Side-chain substitutions in a nanobody directed at a Sel1 repeat protein

The target was a Sel1 repeat family protein from Alphaproteobacteria, possibly a single domain of it.

Target sequence: MGLNNPPRPSEASIWYGKAAEAGLPQAQHNLGLLRAEGRGVRKDIILAYFWLKVSSQKLISSRKALNNLHKSQKFSKDQIRKINQLLRAYYYKN

Starting nanobody, numbered sequentially along the chain: DVQLQASGGGSVQAGGSLRLSCVASQNTFIFAQLGWYRQVPGSQRERVALIFAGLGAYAGSVEGRFTISRDNAKNSIYLQMNNLKPEDSAVYYCRAVSDKQYWGQGTQVTVSS

Predicted structure:
């Protein structure tokens, strides 16, 4: 049985995923935070940065969260390359 | 360079199923985005399904009926199409994105009522 004792962040991450793909900035922001902390989804700092970078084009809160991530996290060349690959692919999705 | 080969199209009656395959000439894990698109004559190509950034996304008209998947061991992407409708008739194209975007040749799907 896959019972989760904390609140159901996995259901929240599914709804945020749909809204984030559709371009809703607050959903992109929230998904970025979930990925940074590993709440309801596997922790993934690359995906956290990616979603926060995308939402930062519209949201001051995302820009602040991104700056904090930069200060607390050193990204390797490979991680930066992957982030840039994701950003490029995001603009190709349409 | 990368080549994509799409296959699996054909004719089927409404309510039927088809599975499209797309084989890449490189390991599919190098792609940040994988997708299926379709086009009817006289219309623009539309996105049907997408794998991107840990998410799967579908056009509203196919949600619940179509499933995109990947098999990295076979360098392949699939589109499982269930409960097909005549409006699903189109040429289907696979697409992969890394540093550039790559498109497969189309495969025709024809659904008769």
């Amino acid at each position: 049985m896959g019972l989760n004792n904390p609140p159901r962040p996995s259901e929240a991450s599914i709804w945020y995923g749909k809204a984030a793909e559709a371009g809703l900035p607050q959903a992109q922001h929230n998904l970025g935070l979930l990925r940074a902390e590993g709440r309801g989804v596997r922790k993934d700092i690359i995906l956290a940065y990616f979603w926060l970078k995308v939402s930062s084009q519209k949201l001051i809160s995302s820009r602040k969260a991104l700056n904090n991530l930069h200060k607390s996290q050193k990204f390797s060349k490979d991680q930066i390359r992957k982030i840039n690959q994701l950003l490029r692919a995001y603009y190709y999705k349409n | 360079d990368v080549q994509l080969q799409a296959s699996g199209g054909g004719s089927v009656q409404a309510g039927g199923s088809l599975r499209l395959s797309c084989v890449a000439s490189q390991n599919t894990f190098i792609f940040a985005q994988l997708g299926w698109y379709r086009q009817v004559p006289g219309s623009q190509r539309e996105r049907v399904a997408l794998i991107f950034a840990g998410l799967g996304a579908y056009a509203g008209s196919v949600e619940g009926r179509f499933t995109i998947s990947r098999d990295n061991a076979k360098n392949s992407i699939y589109l499982q199409m269930n409960n097909l409708k005549p409006e699903d008739s189109a040429v289907y194209y696979c697409r992969a994105v890394s540093d550039k975007q790559y498109w497969g040749q189309g495969t025709q799907v024809t659904v008769s009522s």

All structures and binding outcomes described here were computed, and none was measured experimentally.

The first step put isoleucine in place of Phe52 in the nanobody's CDR2, and predicted affinity fell. The phenylalanine had rested against Phe50, Leu86, Ala89 and Tyr90 of the target, whereas the variant could not be placed reliably. A smaller, branched side chain probably could not cover this hydrophobic patch as a flat ring did.

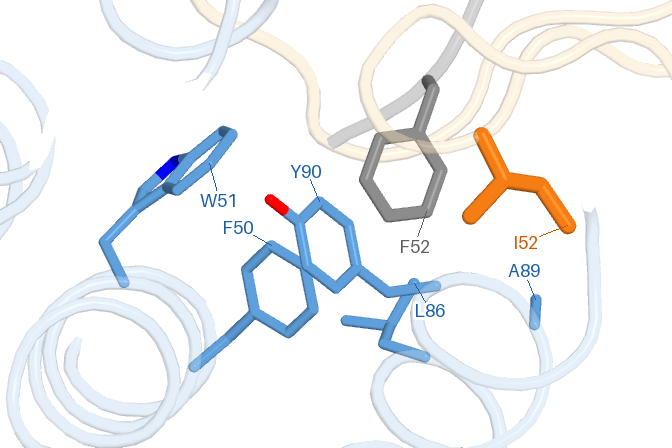
Isoleucine (orange) in place of Phe52 (gray), with target residues Phe50, Trp51, Leu86, Ala89 and Tyr90 (blue). The close-ups each come from a single predicted structure, whose polar contacts are dashed; the description keeps to bonds found in a majority of the models.

Asparagine in place of Gly56, also in CDR2, raised predicted affinity. Neither residue touched the target consistently, so the contacts did not explain the gain. This variant became the best design so far.

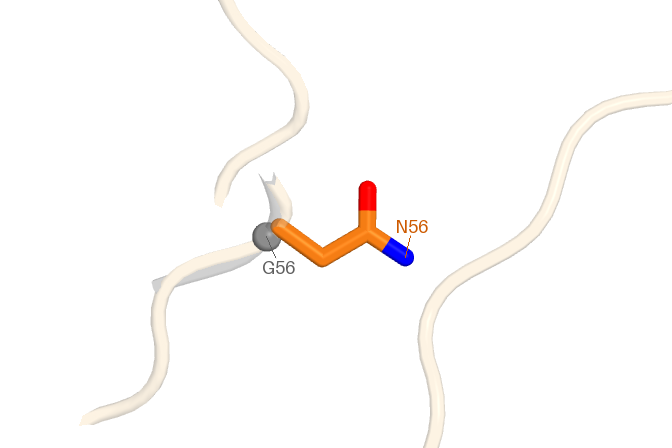
Asparagine in place of Gly56, with no target residue near enough to be drawn.

Valine in place of Ile30 in CDR1, together with leucine in place of Arg95 in CDR3, was expected to hurt binding greatly. The backbone of Ile30 had hydrogen-bonded to target Gln85, while Arg95 had lain against target Tyr92 and bonded to its backbone. No dependable complex emerged. Leucine's side chain cannot form that bond, a plausible cause, although the two substitutions were not separated.

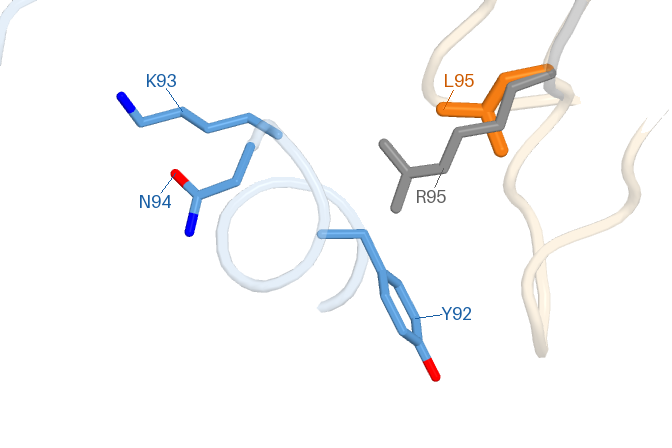
Leucine in place of Arg95, overlaid on the earlier pose near target Tyr92, Lys93 and Asn94.

With phenylalanine in place of Leu55, proline in place of Arg95 and serine in place of Gln101, predicted affinity dropped sharply. Leu55 in CDR2 had contacted the target's Gly17, Leu31 and Trp51, and both CDR3 residues had met its Tyr92. The variant's position was uncertain. Proline removed a hydrogen-bond donor and may have distorted the loop, but any of the three changes could have contributed.

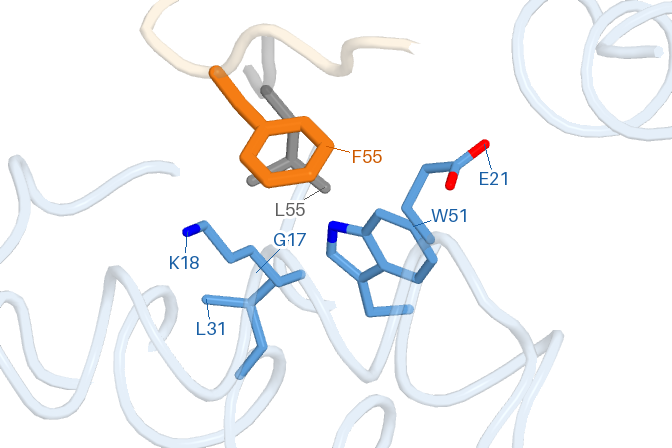
Phenylalanine in place of Leu55, overlaid on the earlier pose near target Gly17, Glu21, Leu31 and Trp51.

Asparagine in place of Leu55, made alone, produced a large fall in predicted affinity. The leucine's contacts with target Gly17, Leu31 and Trp51 gave way to no credible binding arrangement. A short polar amide was presumably a poor match for this nonpolar surface, where it would shed water without finding good hydrogen-bond partners.

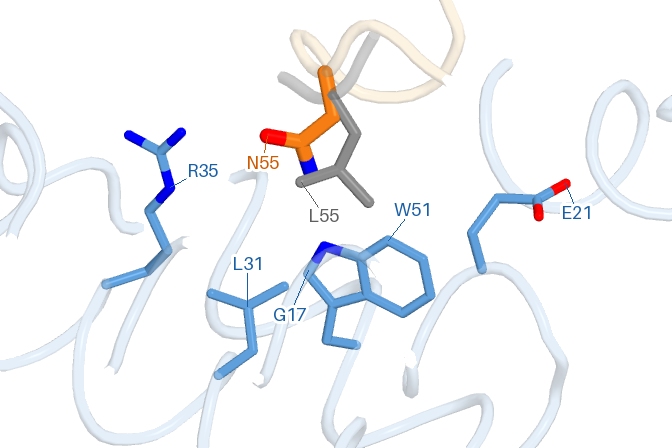
Asparagine in place of Leu55, overlaid on the earlier pose near target Gly17, Leu31, Arg35 and Trp51.

Lysine in place of Arg95 was expected to help, and was carried forward. It kept the hydrogen bond to the backbone of target Tyr92, though not the arginine's packing against that residue. The nanobody's framework Tyr37 gained a bond to the backbone of target Lys93, while its Arg47 came close to the like charge of that lysine. The slimmer donor may have let the end of the target chain settle nearer the framework.

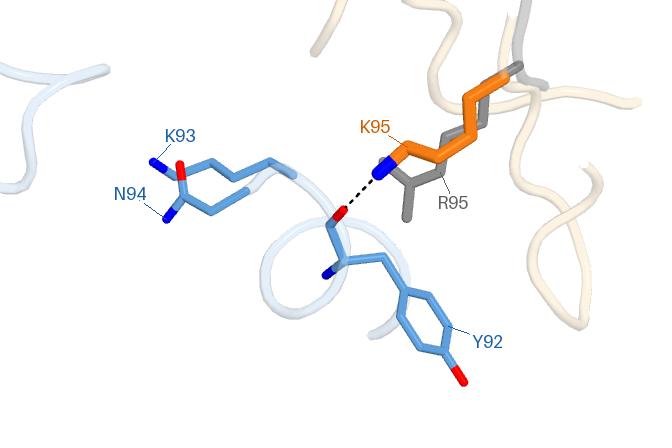
Lysine in place of Arg95, beside target Tyr92, Lys93 and Asn94.

The next step combined threonine in place of Ile30, isoleucine in place of Phe52 and phenylalanine in place of Leu55, and predicted affinity fell steeply. The original residues had supplied the backbone bond to target Gln85 and much of CDR2's hydrophobic contact, and the variant had no trustworthy placement. Ile52 had already been unfavorable alone, making it a likely contributor.

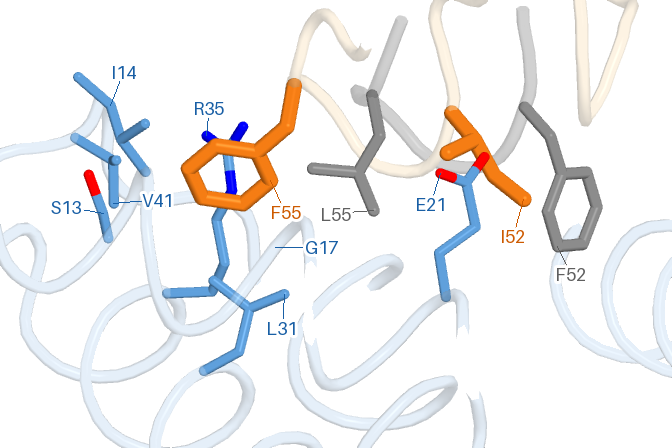
Phenylalanine in place of Leu55 and isoleucine in place of Phe52, with target residues including Ile14, Gly17, Glu21 and Leu31.

Glycine in place of Ala53 and isoleucine in place of Val97 together lowered predicted affinity a great deal. Ala53 in CDR2 had touched the target's Phe50 and Trp51, and Val97 in CDR3 its Ala89 and Tyr92. The complex could no longer be modelled with confidence. Glycine removed a methyl group from an aromatic surface and may have loosened the loop, though its effect was not isolated.

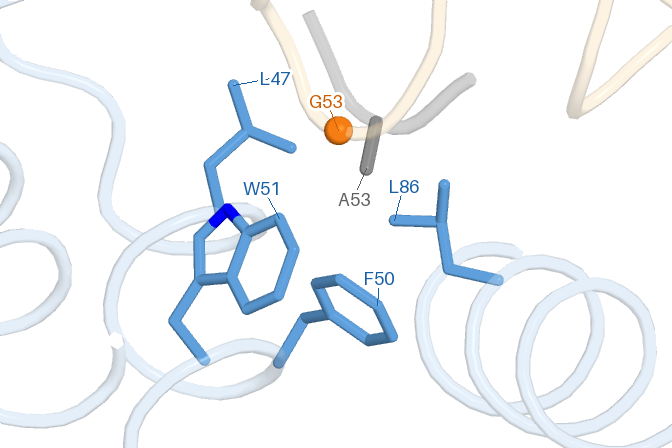
Glycine in place of Ala53, near target Leu47, Phe50, Trp51 and Leu86.

A large loss of predicted affinity followed from tryptophan in place of both Gln33 and Phe52, with leucine in place of Gln101. Gln33 in CDR1 had bonded to the backbone of target Ala89 and leaned on Lys93, Phe52 had covered the hydrophobic patch, and Gln101 had touched target Tyr92. No convincing complex was found, perhaps because two bulky indole rings crowded the middle of the interface.

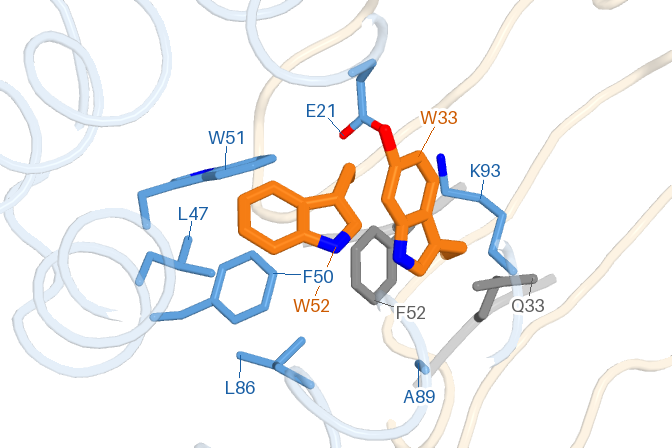
Tryptophan in place of Phe52 and Gln33, with target residues including Phe50, Trp51, Ala89 and Lys93.

Phenylalanine in place of Ala57 in CDR2, with glycine in place of Ser98 in CDR3, was expected to hurt. The ring extended the alanine's contact with target Glu21 to Gly17 and Lys18. Where the serine had only grazed target Gln85 and Arg88, the glycine made a backbone hydrogen bond to Arg88, and Phe52 also reached target Trp51. However, Ile30 lost its bond to target Gln85, and Arg47 lost one to target Asn94 while moving away from Lys93. The lost bonds may have outweighed the gains.

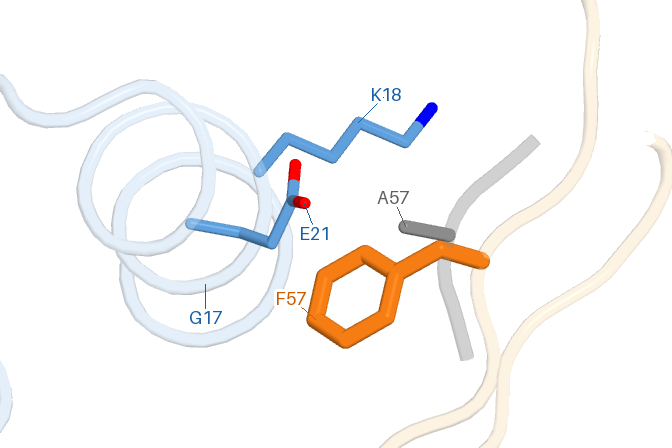
Phenylalanine in place of Ala57, beside target Gly17, Lys18 and Glu21.

When leucine in place of Gln33 accompanied the same pair, phenylalanine in place of Ala57 and glycine in place of Ser98, predicted affinity rose above that of the best design so far. All three were retained. Leu33 traded the glutamine's hydrogen bond for nonpolar contact with target Ala89 and still touched Lys93. Phe57 lay over target Gly17 and Glu21, Phe52 reached Trp51, and Gly98, Val97 and Asp99 all engaged Arg88. Lost were Ile30's bond to target Gln85, Arg47's bond to the Lys93 backbone and Ala53's contact with Phe50. Only Leu33 distinguished this variant from the previous one, so it made the difference in this setting, probably by suiting the alanine methyl and the lysine's hydrocarbon stem.

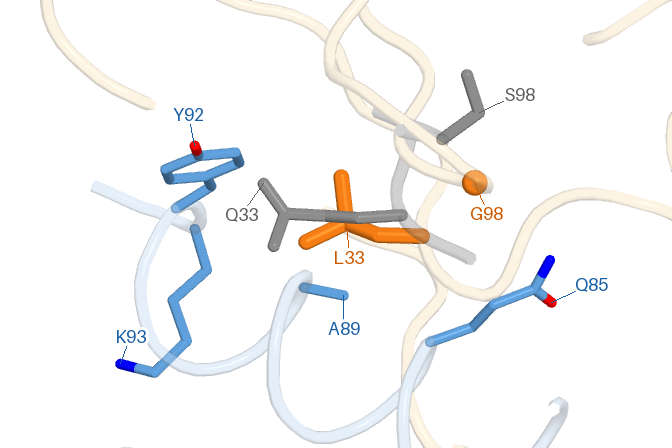
Leucine in place of Gln33 and glycine in place of Ser98, with target Gln85, Ala89, Tyr92 and Lys93.

Predicted affinity rose with methionine in place of Leu55 and isoleucine in place of Val97, giving a new best design so far. Met55 touched only target Gly17, as the leucine had by then, and Ile97 kept the valine's contacts with target Arg88, Ala89 and Tyr92. The nanobody's Leu50 gained contact with target Lys93, while Gln101 drew back from Tyr92. A closer hydrophobic fit was possible, but neither substitution could be credited alone. Ile97 was evidently tolerated here, which cast suspicion on Gly53 in the earlier pairing, although the background had changed.

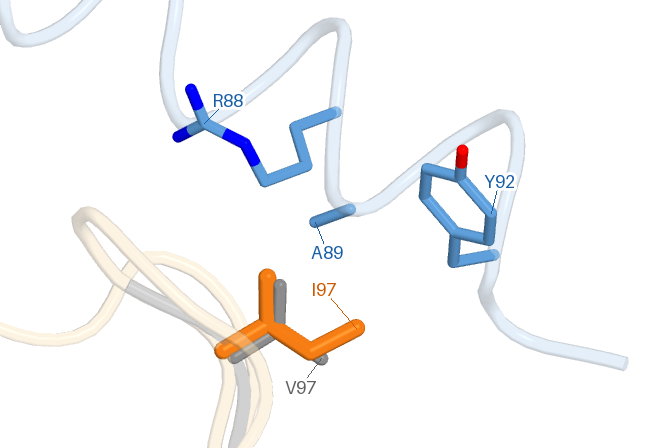
Isoleucine in place of Val97, beside target Arg88, Ala89 and Tyr92.

Aspartate in place of Leu33 and leucine in place of Phe52 were together expected to hurt severely. The original pair had covered the target's Phe50, Trp51, Ala89, Tyr90 and Lys93, and without them the binding mode was unresolved. Burying a carboxylate beside Ala89 and removing the aromatic ring could each have been costly.

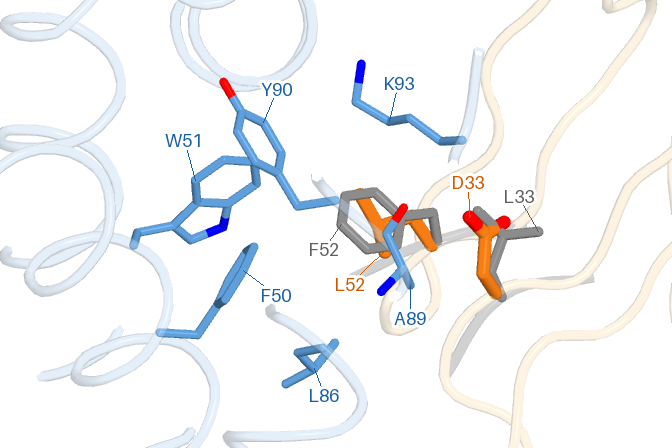
Leucine in place of Phe52 and aspartate in place of Leu33, overlaid on the earlier pose near target Phe50, Trp51, Ala89 and Lys93.

Glutamine in place of Leu50 in CDR2 lowered predicted affinity. The leucine had sat against target Lys93, whereas the glutamine only brushed that residue and Glu21. Nonpolar contact with the lysine's stem seemed more useful than an amide that found no steady partner.

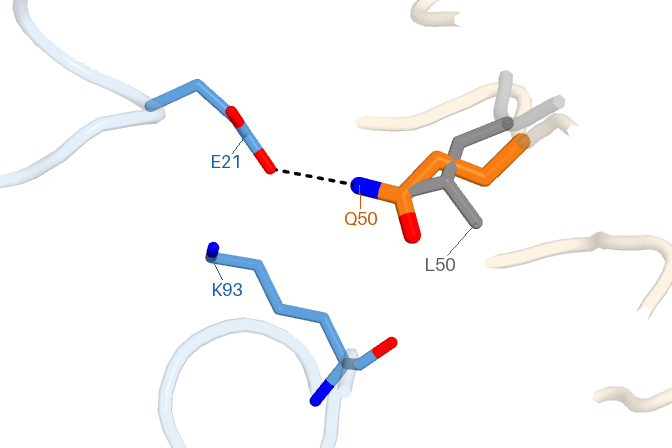
Glutamine in place of Leu50, near target Glu21 and Lys93.

With phenylalanine in place of Ile97 and serine in place of Asp99, predicted affinity fell heavily. Ile97 had fitted against target Arg88, Ala89 and Tyr92, and Asp99 had hydrogen-bonded to target Gln85 and, through a backbone bond, to Arg88. The variant could not be positioned with any assurance. The ring may have been too large, or the serine too short to reach Gln85.

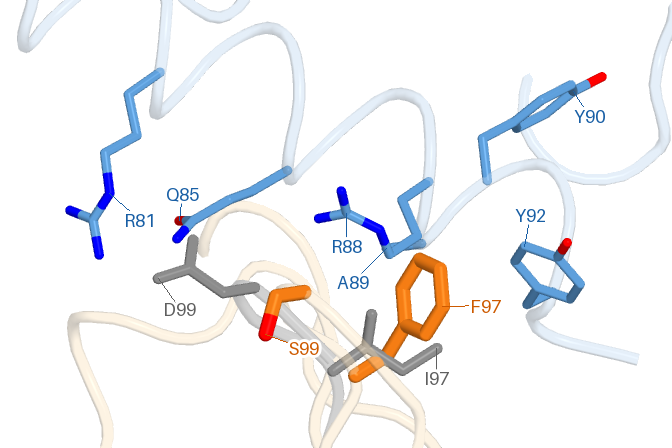
Phenylalanine in place of Ile97 and serine in place of Asp99, overlaid on the earlier pose near target Gln85, Arg88, Ala89 and Tyr92.

Glycine in place of Ala32, methionine in place of Phe57 and glutamate in place of Gln101 brought a large fall in predicted affinity. Ala32 in CDR1 had nestled against target Gln85 and Leu86, but the glycine only skimmed them and their neighbors. Met57 kept contact with target Glu21 but not Gly17, and position 101 stayed marginal to Tyr92. Leu50's contact with target Lys93 and the bonds from Lys95 to Tyr92 and Asp99 to Gln85 also disappeared, suggesting a general loosening that could not be assigned to one substitution.

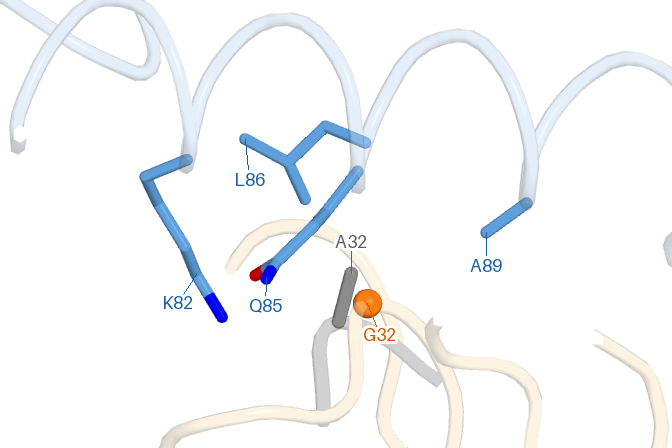
Glycine in place of Ala32, near target Lys82, Gln85, Leu86 and Ala89.

The best design overall carried Leu33, Met55, Asn56, Phe57, Lys95, Ile97 and Gly98. Its interface was modelled with confidence, and its predicted affinity was far above that of the starting nanobody.

Final sequence: DVQLQASGGGSVQAGGSLRLSCVASQNTFIFALLGWYRQVPGSQRERVALIFAGMNFYAGSVEGRFTISRDNAKNSIYLQMNNLKPEDSAVYYCKAIGDKQYWGQGTQVTVSS

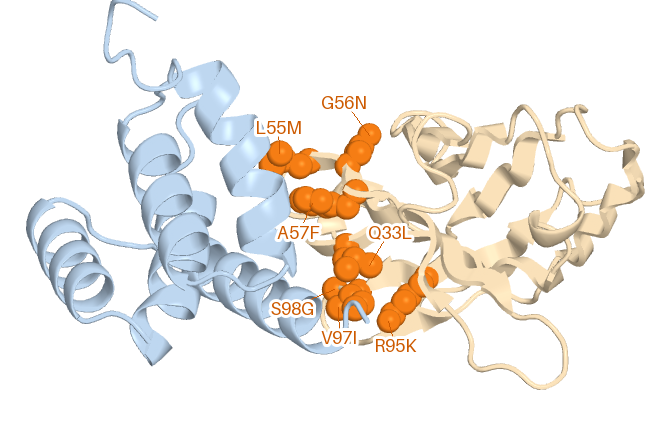
The final complex, with the target in pale blue, the nanobody in pale orange and the side chains that differ from the start as orange spheres.

The predictions favored a hydrophobic core, with the nanobody's Phe52 against the target's Phe50, Trp51, Ala89 and Tyr90, and its Ala32 and Ala53 beside target Leu86 and Trp51. Around this core they favored aliphatic residues at nanobody positions 33, 50 and 97, covering target Ala89, Tyr92 and the stems of Arg88 and Lys93, and a nonpolar residue at 55 over target Gly17. Phe57 and Gly98 appeared in an improved design only alongside Leu33, and Asn56 was favored for no evident reason.

At the rim, the preferred design offered polar partners: Lys95 and Tyr37 for the backbone of target Tyr92 and Lys93, Gly98 and Asp99 for target Arg88 and Gln85, and framework Arg47 and Glu63 for salt bridges to target Glu21 and Lys18. The predictions argued most directly against isoleucine at nanobody position 52 and polar amides at 50 and 55. On the weaker evidence of combined substitutions, they also discouraged other replacements of Phe52, glycine at 32 or 53, bulky rings at 33, 55 or 97, a negative charge at 33, and loss of the hydrogen-bond donor at 95.